The target is a DUF2249 domain-containing protein from Archaea: MERLDVRGLPHPERPPLVMKKLQEHGELELIVEVEPKPLMAMLKEKGYVCESKFDGEKWIVRIRRA

The starting binder is an antibody Fv: VH: QVQLQQSGPELVRPGVSVKISCKGSGYNAKYSDSHWVKQSHAESLEWIGVIIPSNGKTNYNQKFKDKATMTVDISSSTAYLELARLTSEDSAIYYCARYDPDDPSSVYWGQGTLVTVSS VL: DIVMTQTPKFLLVSAGDKVTITCKASQSIIFALTWYQQKPGQSPKLLIYYTDYRATGVPDRFTGSGYGTDFTFTISTVQAEDLAVYFCQQQFRSPYTFGGGTKVEIK

The two are predicted to dock like this:
């Protein structure tokens, strides 16, 4: 699964980069500082399934086509 | 309620520097990006740059890289914009804007800081 | 830099009219377009993010559409309180450039 760590990227750049990677690979493991609920909601509207978990340090979001 | 409070207006002579502050209240600014925008007139907005408080990294519009310096004080939730060697072309309203890391639909703008450079 | 070409520069309309504003990007920004409203004497206010999502509290008369390079912002039935300058901004790649603005006046 393609892995993308966006911690430290400016927030406006994160959704376009995530969509670009999803278009290229069909699935993605995303690493962020804070659970990205609005991005997950947008992805669900676009036909993706998102699963998030906190590992004690960071949020990991697994994204795939429904 | 989340608010960004900018420092007051500046009237300065050419050649000096000014430092504008932008203090956030009502939310955790630890992960909020701080952006700066110049408004020269009603129909002219220019993005100056962004500073990411978690690692202090900056990304400047190349047009402003020799003019502007951005810093942040995480403990006080305050971002700063320093403008060097001012000329009349630097007279503008300067805004800070912050993006909420929990909700990218939540963008907060300061009230603006008027900088007037007398000729 | 990504150039945002915003048209028209000025609109004089009557209350109840439909307002349409366009932004064209010099290269694809996919959906990374934001619309702001700036009323006289005020800071910019977020209306639309990700091309077509309304920010919290924004009336449904404000809509956006587009993808790639061509984007449209619409006020379905303009009201007197909508007198403002409207800006698009791309947030796809730094520098995050703005359109030149559209001044909307109500006669």
């Amino acid at each position: 699964m393609e892995r993308l760590d966006v911690r430290g990227l400016p927030h406006p750049e994160r959704p376009p980069l995530v969509m670009k990677k999803l278009q290229e690979h069909g699935e993605l493991e995303l690493i962020v500082e804070v659970e990205p609920k609005p991005l997950m909601a947008m992805l669900k509207e676009k036909g993706y399934v998102c699963e998030s978990k906190f590992d004690g340090e960071k949020w990991i979001v697994r994204i795939r086509r429904a | 309620q989340v608010q960004l409070q900018q420092s007051g207006p500046e009237l300065v002579r050419p050649g000096v520097s000014v430092k504008i502050s932008c203090k956030g209240s009502g939310y955790n600014a630890k992960y909020s990006d701080s952006h700066w925008v110049k408004q020269s007139h009603a129909e002219s907005l220019e993005w100056i740059g962004v500073i990411i408080p978690s690692n202090g990294k900056t990304n400047y519009n190349q047009k402003f890289k020799d003019k502007a310096t951005m810093t942040v004080d995480i403990s006080s939730s305050t971002a700063y914009l320093e403008l060097a060697r001012l000329t009349s072309e630097d007279s503008a309203i300067y805004y800070c804007a912050r993006y909420d890391p929990d909700d990218p639909s939540s963008v907060y703008w300061g009230q603006g800081t008027l900088v007037t450079v007398s000729s | 830099d990504i150039v945002m070409t915003q048209t028209p520069k000025f609109l004089l309309v009557s209350a109840g009219d439909k307002v349409t504003i366009t932004c064209k990007a010099s290269q694809s920004i996919i959906f990374a377009l934001t619309w702001y409203q700036q009323k006289p004497g005020q800071s910019p206010k977020l209306l639309i993010y990700y091309t077509d999502y309304r920010a919290t509290g924004v009336p449904d008369r404000f809509t956006g559409s587009g993808y790639g390079t061509d984007f449209t912002f619409t006020i379905s039935t303009v009201q007197a309180e909508d007198l403002a300058v409207y800006f698009c901004q791309q947030q796809f790649r730094s520098p995050y450039t703005f359109g030149g603005g559209t001044k909307v006046e109500i006669k």

The site centres on a proline-rich stretch of the target, where the Arg7 to Pro10 loop runs into a helical segment carrying His11, Pro12, Glu13, Pro15, Pro16 and Met19. Nearby lie Glu33 and Val34 in another loop, and the helical residues Pro38, Met42 and Glu45. Antibody numbering is sequential along each chain.

Every structure and outcome here is computed, not measured in an assay. Each step mutates the parent, meaning the best design so far.

## Step 1: Three positions across both chains

The mutations are heavy-chain proline 101 to glycine, light-chain tyrosine 53 to phenylalanine and light-chain glutamine 91 to isoleucine. On the target, Pro101 touches His11, Tyr53 touches Met42 and hydrogen bonds to Glu45, and Gln91 meets Pro12.

Incorporating the three is predicted to reduce affinity, so the parent stays. No reliable pose emerges. Phenylalanine lacks the hydroxyl that could bond to Glu45 and glycine loosens a loop, but neither can be singled out.

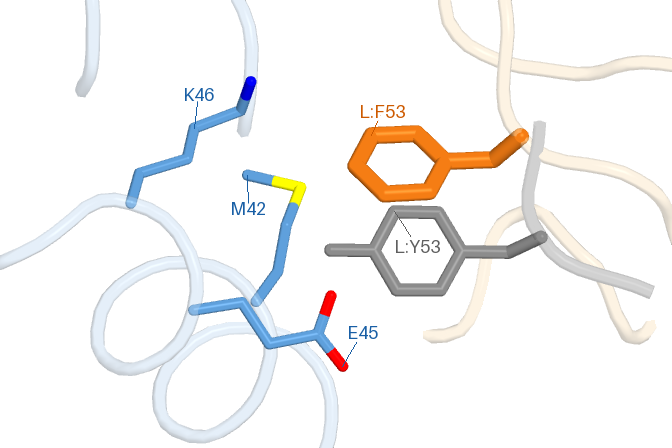
Light-chain tyrosine 53 to phenylalanine near target Met42, Glu45 and Lys46, with the old side chain gray, the new one orange and target residues blue. Throughout, dashed lines are the polar contacts of just the one model drawn; some don't hold up in repeat predictions, and the text doesn't count them.

## Step 2: Heavy-chain 33 and light-chain 31

Heavy-chain aspartate 33 goes to glutamine and light-chain phenylalanine 31 to tyrosine. Asp33 touches target Pro10 and hydrogen bonds to both the backbone and side chain of His11. Phe31 lies against target Pro15, Met19 and Met42.

Compared with the parent, the pair produces looser predicted binding and is dropped. The pose is uncertain. Glutamine may be too long for the His11 bonds, or the added hydroxyl may sit poorly in a nonpolar patch.

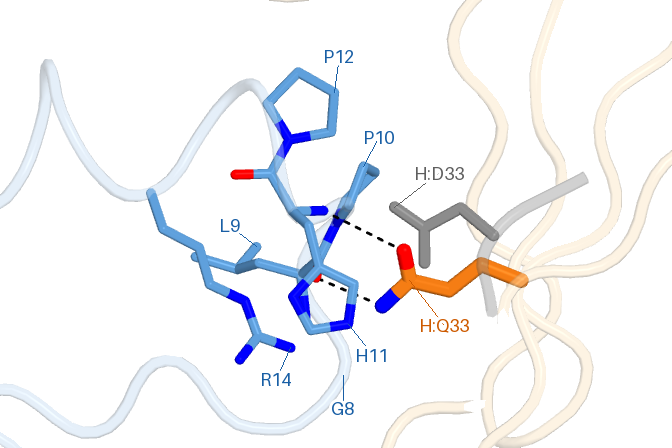
Heavy-chain aspartate 33 to glutamine beside target Pro10, His11 and Pro12.

## Step 3: Heavy-chain 33 and 104

Heavy-chain aspartate 33, the partner of target His11, becomes serine. Heavy-chain proline 104, which rests on target Pro38, becomes lysine.

Computed against the parent, the outcome is negative for binding, and both are discarded. With no dependable structure, one guess is that a short, neutral serine cannot replace the carboxylate's two bonds. The lysine may also contribute.

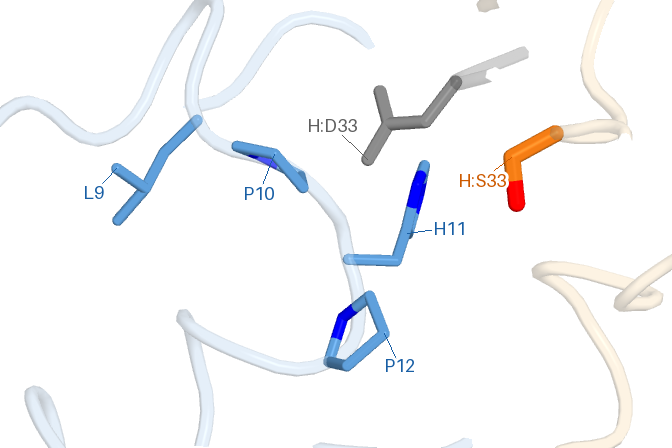
Heavy-chain aspartate 33 to serine near target Pro10, His11 and Pro12.

## Step 4: Two light-chain phenylalanines

Light-chain phenylalanine 31 changes to isoleucine and phenylalanine 92 to asparagine. The first covers target Pro15, Met19 and Met42, and the second covers Pro16.

These mutations are expected to lower affinity and are not kept. The binder cannot be placed with confidence. Aromatic faces stack well on proline rings, so removing two probably strips away useful packing.

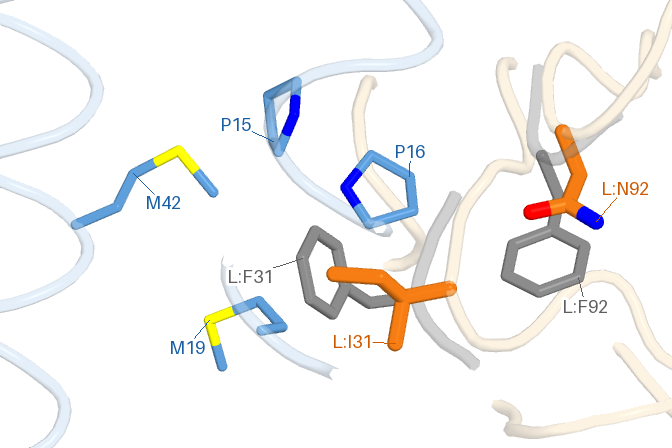
Light-chain phenylalanine 31 to isoleucine and phenylalanine 92 to asparagine, with target Pro15, Pro16, Met19 and Met42.

## Step 5: Light-chain 31 and 53

Light-chain phenylalanine 31 becomes leucine and tyrosine 53 becomes arginine. Both old rings touch target Met42, and Tyr53 also bonds to Glu45.

Modelled binding is looser than the parent's, so the parent stands. Again the pose is unresolved. Arginine could in principle pair with Glu45, but the target's methionine may need the broad rings on either side.

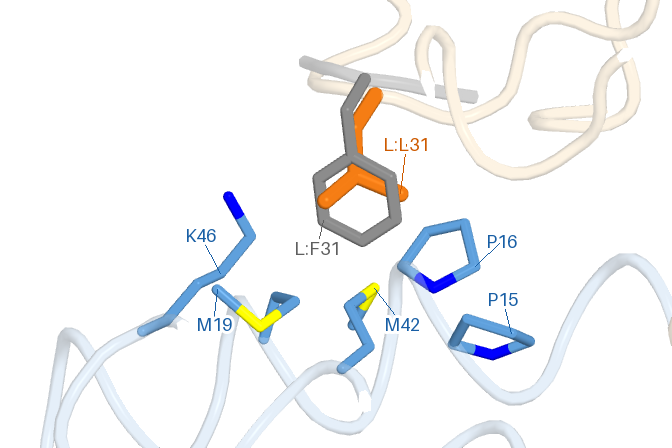
Light-chain phenylalanine 31 to leucine among target Pro15, Met19 and Met42.

## Step 6: Heavy-chain 33 and 99

Heavy-chain aspartate 33 goes to tyrosine and tyrosine 99 to isoleucine. The old residues hold neighbouring target positions, His11 and Pro12.

The computed outcome is unfavorable, and the pair is set aside without a trustworthy pose. Three different replacements for Asp33 have now accompanied losses. That suggests its small carboxylate matters, although each came with a second mutation.

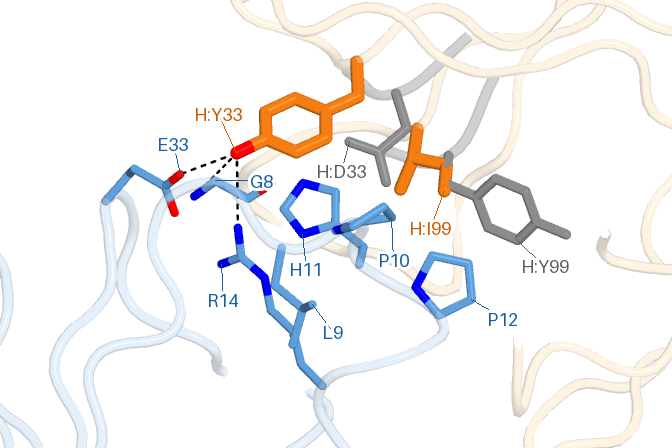
Heavy-chain aspartate 33 to tyrosine and tyrosine 99 to isoleucine around target Pro10, His11 and Pro12.

## Step 7: Heavy-chain 54 and light-chain 96

Heavy-chain serine 54 becomes tyrosine and light-chain tyrosine 96 becomes phenylalanine. Ser54 has no consistent contact, while Tyr96 touches and hydrogen bonds to target Glu13.

Incorporating both is predicted to boost affinity, and this design becomes the parent. Tyr54 reaches target Arg7 and Glu33. Phe96 gives up its bond but packs against target Pro10, Pro12 and Glu13, while light-chain Ser94 now bonds to Glu13. The gain plausibly comes from covering more surface while keeping a partner for the glutamate.

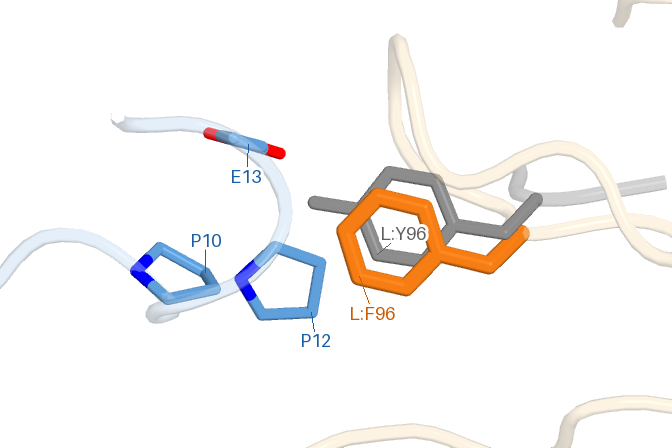
Light-chain tyrosine 96 to phenylalanine beside target Pro10, Pro12 and Glu13.

## Step 8: Heavy-chain 101 and light-chain 31

Heavy-chain proline 101, now touching target His11 and Val34, changes to valine. Light-chain phenylalanine 31, on the target's proline and methionine patch, changes to isoleucine.

Relative to the parent, these give weaker predicted binding and are dropped. No clear pose is found. Both replacements are hydrophobic, which hints that shape or loop rigidity counts at one or both positions.

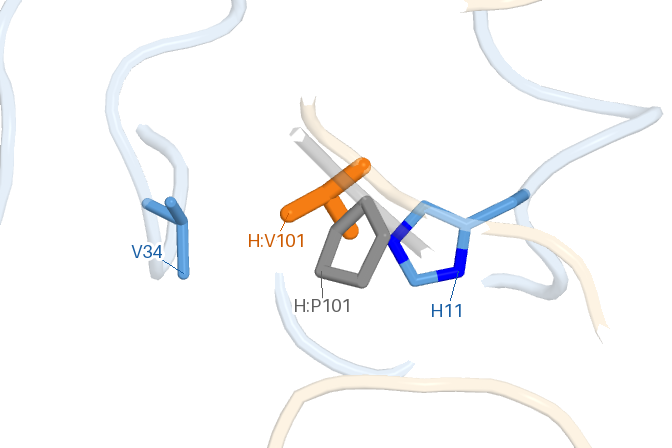
Heavy-chain proline 101 to valine near target His11 and Val34.

## Step 9: Heavy-chain 35, light-chain 30 and 94

The mutations are heavy-chain histidine 35 to serine, light-chain isoleucine 30 to leucine and light-chain serine 94 to threonine. His35 touches target Pro12, Ile30 touches Pro16, and Ser94 bonds to Glu13 through both backbone and side chain.

Computed against the parent, the outcome is positive for binding, and all three carry forward. Leu30 keeps its contact, Thr94 retains only the backbone bond, and Ser35 has no lasting contact. Heavy-chain Pro101 also leaves target Val34. These contacts do not explain the gain.

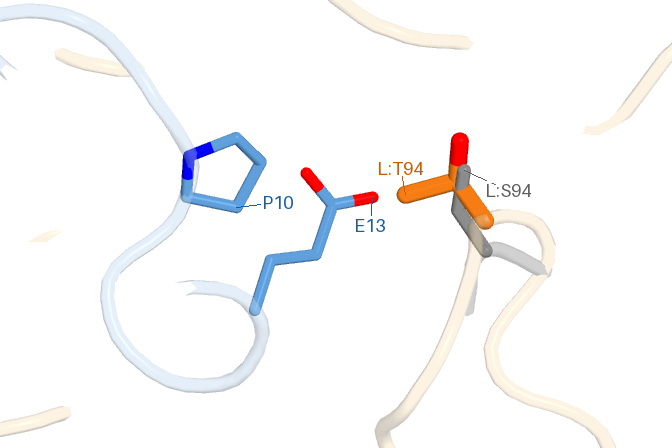
Light-chain serine 94 to threonine with target Pro10 and Glu13.

## Step 10: Heavy-chain 101 and 102

Heavy-chain proline 101 goes to isoleucine and aspartate 102 to proline. Pro101 rests on target His11, while Asp102 only grazes Val34, Glu35 and Pro38.

The pair is expected to reduce affinity and is not kept. Ile101 moves to target Pro38 and Pro102 meets Pro36. Heavy-chain Tyr31 and Asn55 gain bonds to target His11 and Gly8, but Asp33 loses its bond to the His11 side chain, and Pro104 leaves Pro38. Shifting the proline seems to reshape the loop at the expense of the original grip.

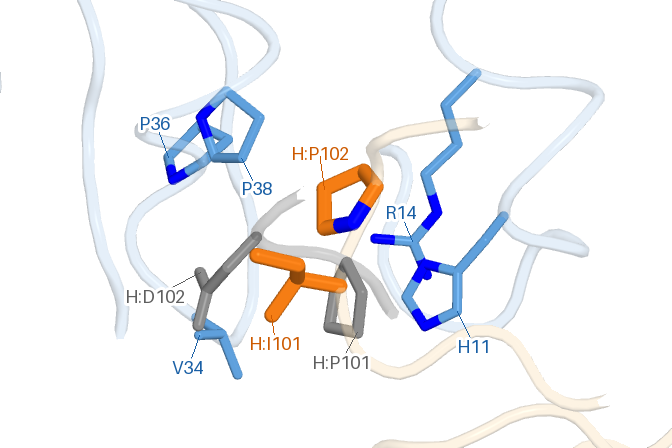
Heavy-chain proline 101 to isoleucine and aspartate 102 to proline near target His11, Pro36 and Pro38, with the old binder laid onto the new pose.

## Step 11: Heavy-chain 50, 102 and 104

Heavy-chain valine 50 becomes leucine, aspartate 102 becomes arginine and proline 104 becomes threonine. Val50 brushes target Pro10, Asp102 skims the surface around Val34, and Pro104 sits on Pro38.

Compared with the parent, predicted binding is about equivalent, so the parent stays. Leu50 packs against target Pro10 as light-chain Phe96 loses it. Arg102 and Thr104 make only glancing contacts, and heavy-chain Asn55 bonds to the target's Gly8 backbone. Gains and losses may simply cancel.

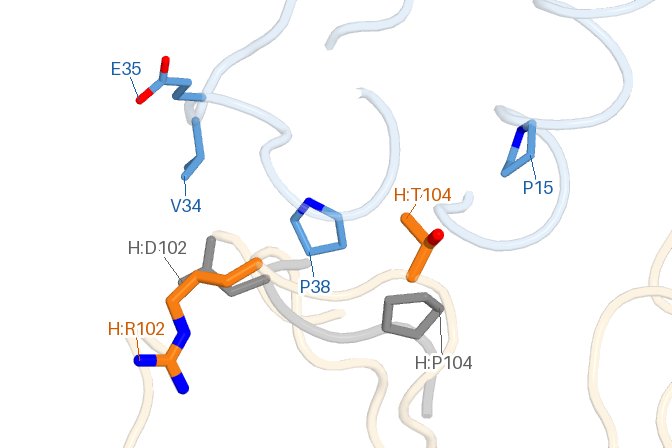
Heavy-chain aspartate 102 to arginine and proline 104 to threonine near target Pro15, Val34 and Pro38.

## Step 12: Heavy-chain 52 and 102

Heavy-chain isoleucine 52, lying along target Gly8, Leu9 and Pro10, changes to valine. Heavy-chain aspartate 102, in light contact with target Val34, Glu35 and Pro38, changes to isoleucine.

The computed outcome is favorable, making this the new parent. Val52 keeps Gly8 and Pro10, and Ile102 packs against Val34. Two hydrogen bonds appear: heavy-chain Tyr54 to target Arg7, and light-chain Tyr50 to the target's Pro12 backbone. The smaller valine may let the binder settle closer, and isoleucine may suit Val34, but their shares cannot be separated.

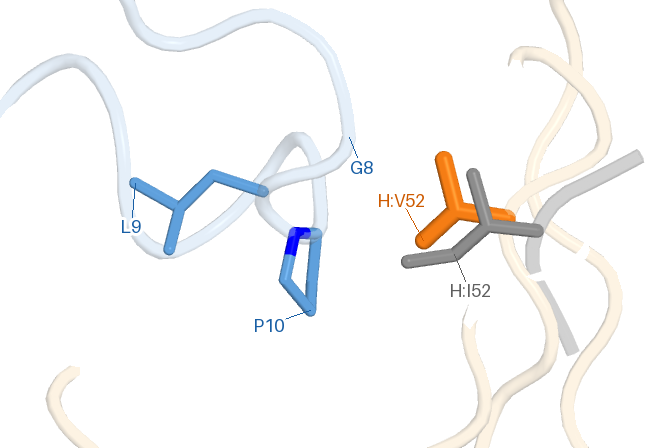
Heavy-chain isoleucine 52 to valine against target Gly8, Leu9 and Pro10.

## Step 13: Heavy-chain 31, 54 and 104

Heavy-chain tyrosine 31 goes to arginine, tyrosine 54 to serine and proline 104 to lysine. Tyr31 covers target Glu33 and Val34, Tyr54 touches Glu33 and bonds to Arg7, and Pro104 just reaches Pro38.

Incorporating these is predicted to reduce affinity sharply, and they are discarded. Arg31 keeps only Val34, and Lys104 still grazes Pro38. Ser54 bonds to Glu33 but no longer reaches Arg7. Losing the ring against that arginine is a likely cost.

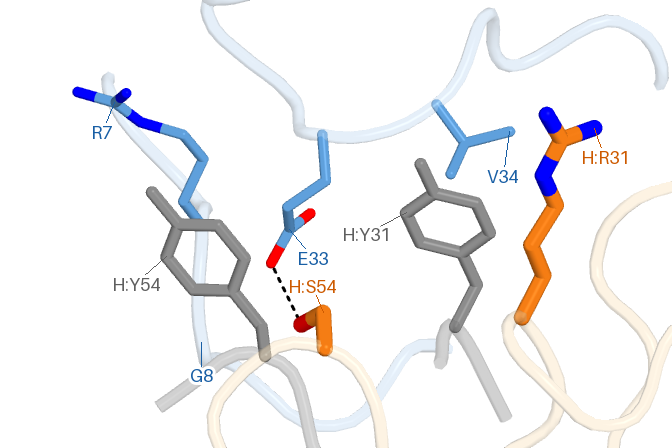
Heavy-chain tyrosine 54 to serine and tyrosine 31 to arginine, with target Arg7, Glu33 and Val34.

## Step 14: Heavy-chain 31 and 55

Heavy-chain tyrosine 31 becomes asparagine and asparagine 55 becomes valine. Tyr31 lies on target Glu33 and Val34, and Asn55 brushes Gly8.

The pair produces much the same modelled binding as the parent, which is retained. Asn31 keeps Val34, Val55 has no regular contact, and heavy-chain Tyr54 picks up Gly8. The ring at 31 appears dispensable, pointing toward Tyr54 as the bigger loss in step 13.

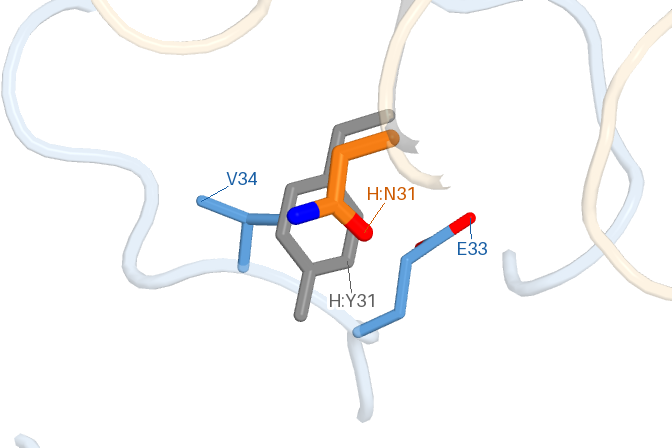
Heavy-chain tyrosine 31 to asparagine beside target Glu33 and Val34.

## Step 15: Heavy-chain 99 and light-chain 31

Heavy-chain tyrosine 99 changes to glutamine and light-chain phenylalanine 31 to isoleucine. In this parent, Tyr99 packs against target His11 and Pro12, and Phe31 against Pro15, Pro16 and Met19.

Computed against the parent, the outcome is strongly negative for binding, and neither is kept. No credible pose remains, perhaps because two aromatic supports leave the proline-rich segment at once.

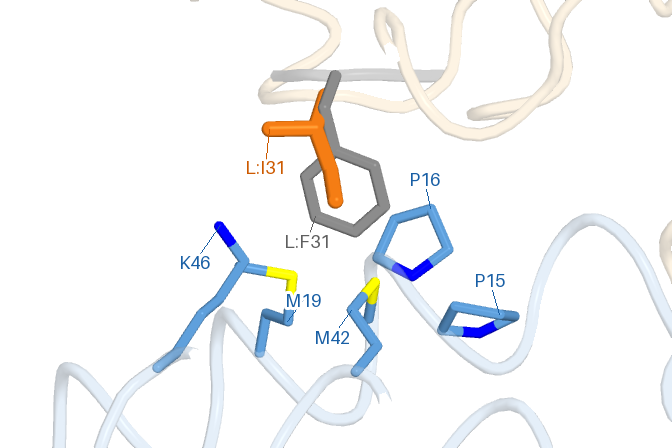
Light-chain phenylalanine 31 to isoleucine near target Pro15, Pro16 and Met19.

## Step 16: Heavy-chain 55 and 99, light-chain 31

The mutations are heavy-chain asparagine 55 to glycine, heavy-chain tyrosine 99 to phenylalanine and light-chain phenylalanine 31 to arginine. On the target, Asn55 grazes Gly8, Tyr99 covers His11 and Pro12, and Phe31 covers Pro15, Pro16 and Met19.

Together they are expected to weaken affinity, so the parent stands. Gly55 makes no stable contact, Phe99 keeps only His11, and light-chain Tyr50 loses its bond to target Pro12. Arg31 ends up near target Lys46, probably trading nonpolar packing for repulsion between positive charges.

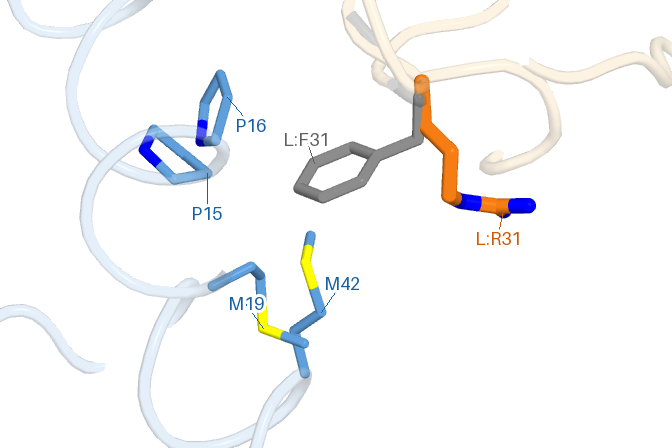
Light-chain phenylalanine 31 to arginine with target Pro15, Pro16, Met19 and Met42.

## Step 17: Heavy-chain 31 and 54

Heavy-chain tyrosine 31 goes to glutamate and tyrosine 54 to leucine. Both rings touch target Glu33, with Tyr31 also on Val34 and Tyr54 bonded to Arg7.

Compared with the parent, predicted binding is far looser, and the pair is dropped. Leu54 keeps Glu33 but loses Arg7, and Glu31 only skims target His11 and Val34. The light chain gains contacts with target Pro16, Lys20 and Gln23, but its Tyr50 loses the Pro12 bond. Both large losses involving position 54 remove the Arg7 contact, suggesting that it matters, though both also put a charge at 31.

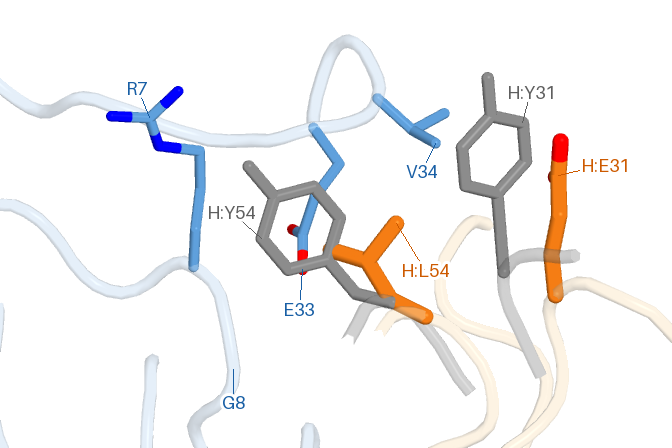
Heavy-chain tyrosine 54 to leucine and tyrosine 31 to glutamate near target Arg7, Glu33 and Val34.

## Step 18: Heavy-chain 58 and 107

Heavy-chain threonine 58 becomes alanine and valine 107 becomes aspartate. Neither old residue is in regular contact with the target.

The computed outcome is positive for binding, and both are kept. The new residues also stay off the target, but heavy-chain Val52 gains target Leu9 and Tyr54 gains Gly8. Any effect is presumably indirect, through the positioning of the loops.

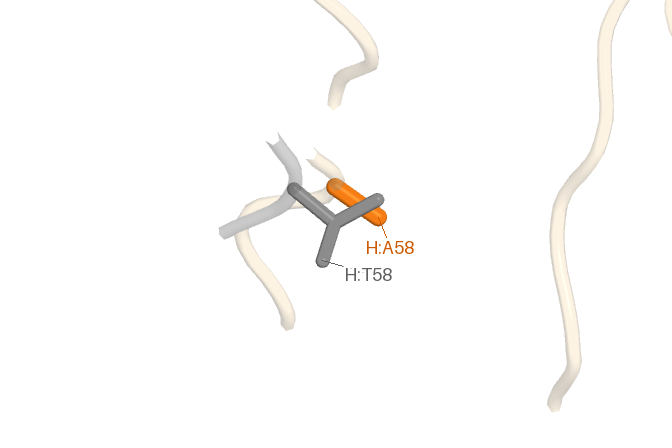
Heavy-chain threonine 58 to alanine, with no target residue close enough to be drawn.

## The resulting design

The best design overall comes from step 18: VH: QVQLQQSGPELVRPGVSVKISCKGSGYNAKYSDSSWVKQSHAESLEWIGVIVPYNGKANYNQKFKDKATMTVDISSSTAYLELARLTSEDSAIYYCARYDPIDPSSDYWGQGTLVTVSS VL: DIVMTQTPKFLLVSAGDKVTITCKASQSILFALTWYQQKPGQSPKLLIYYTDYRATGVPDRFTGSGYGTDFTFTISTVQAEDLAVYFCQQQFRTPFTFGGGTKVEIK

It carries heavy-chain Ser35, Val52, Tyr54, Ala58, Ile102 and Asp107, and light-chain Leu30, Thr94 and Phe96. Its predicted binding is far better than the starting design's, and its interface is modelled with confidence.

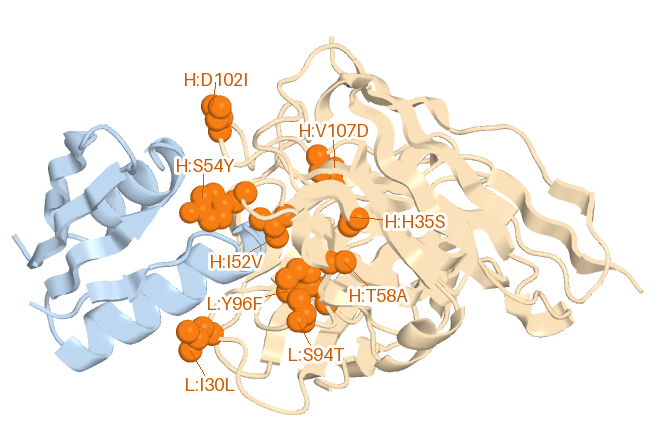
The whole final complex, with the target pale blue, the binder pale orange and side chains that differ from the start as orange spheres.

## What this target wants

The predictions favor aromatic rings over the target's prolines and methionines. Light-chain Phe31 covers Pro15, Pro16, Met19 and Met42, and every design replacing it fares worse. Light-chain Tyr50, Phe92 and Phe96 and heavy-chain Tyr99 extend that cover, while a compact heavy-chain Val52 fits the target's Gly8 to Pro10 loop.

They also favor a few well-placed polar partners: heavy-chain Asp33 for target His11, heavy-chain Tyr54 for Arg7, light-chain Tyr53 for Glu45, light-chain Tyr50 for the Pro12 backbone, and the backbone of light-chain Thr94 for Glu13. Heavy-chain Pro101 seems worth keeping for loop shape, whereas heavy-chain 31, 55 and 102 look more forgiving.

The modelled results argue against swapping the central rings for aliphatic or polar side chains, disturbing Asp33, or placing a positive charge at light-chain 31 near target Lys46. Because every step combines mutations, these preferences are inferred from recurring patterns, and none is isolated by a single change.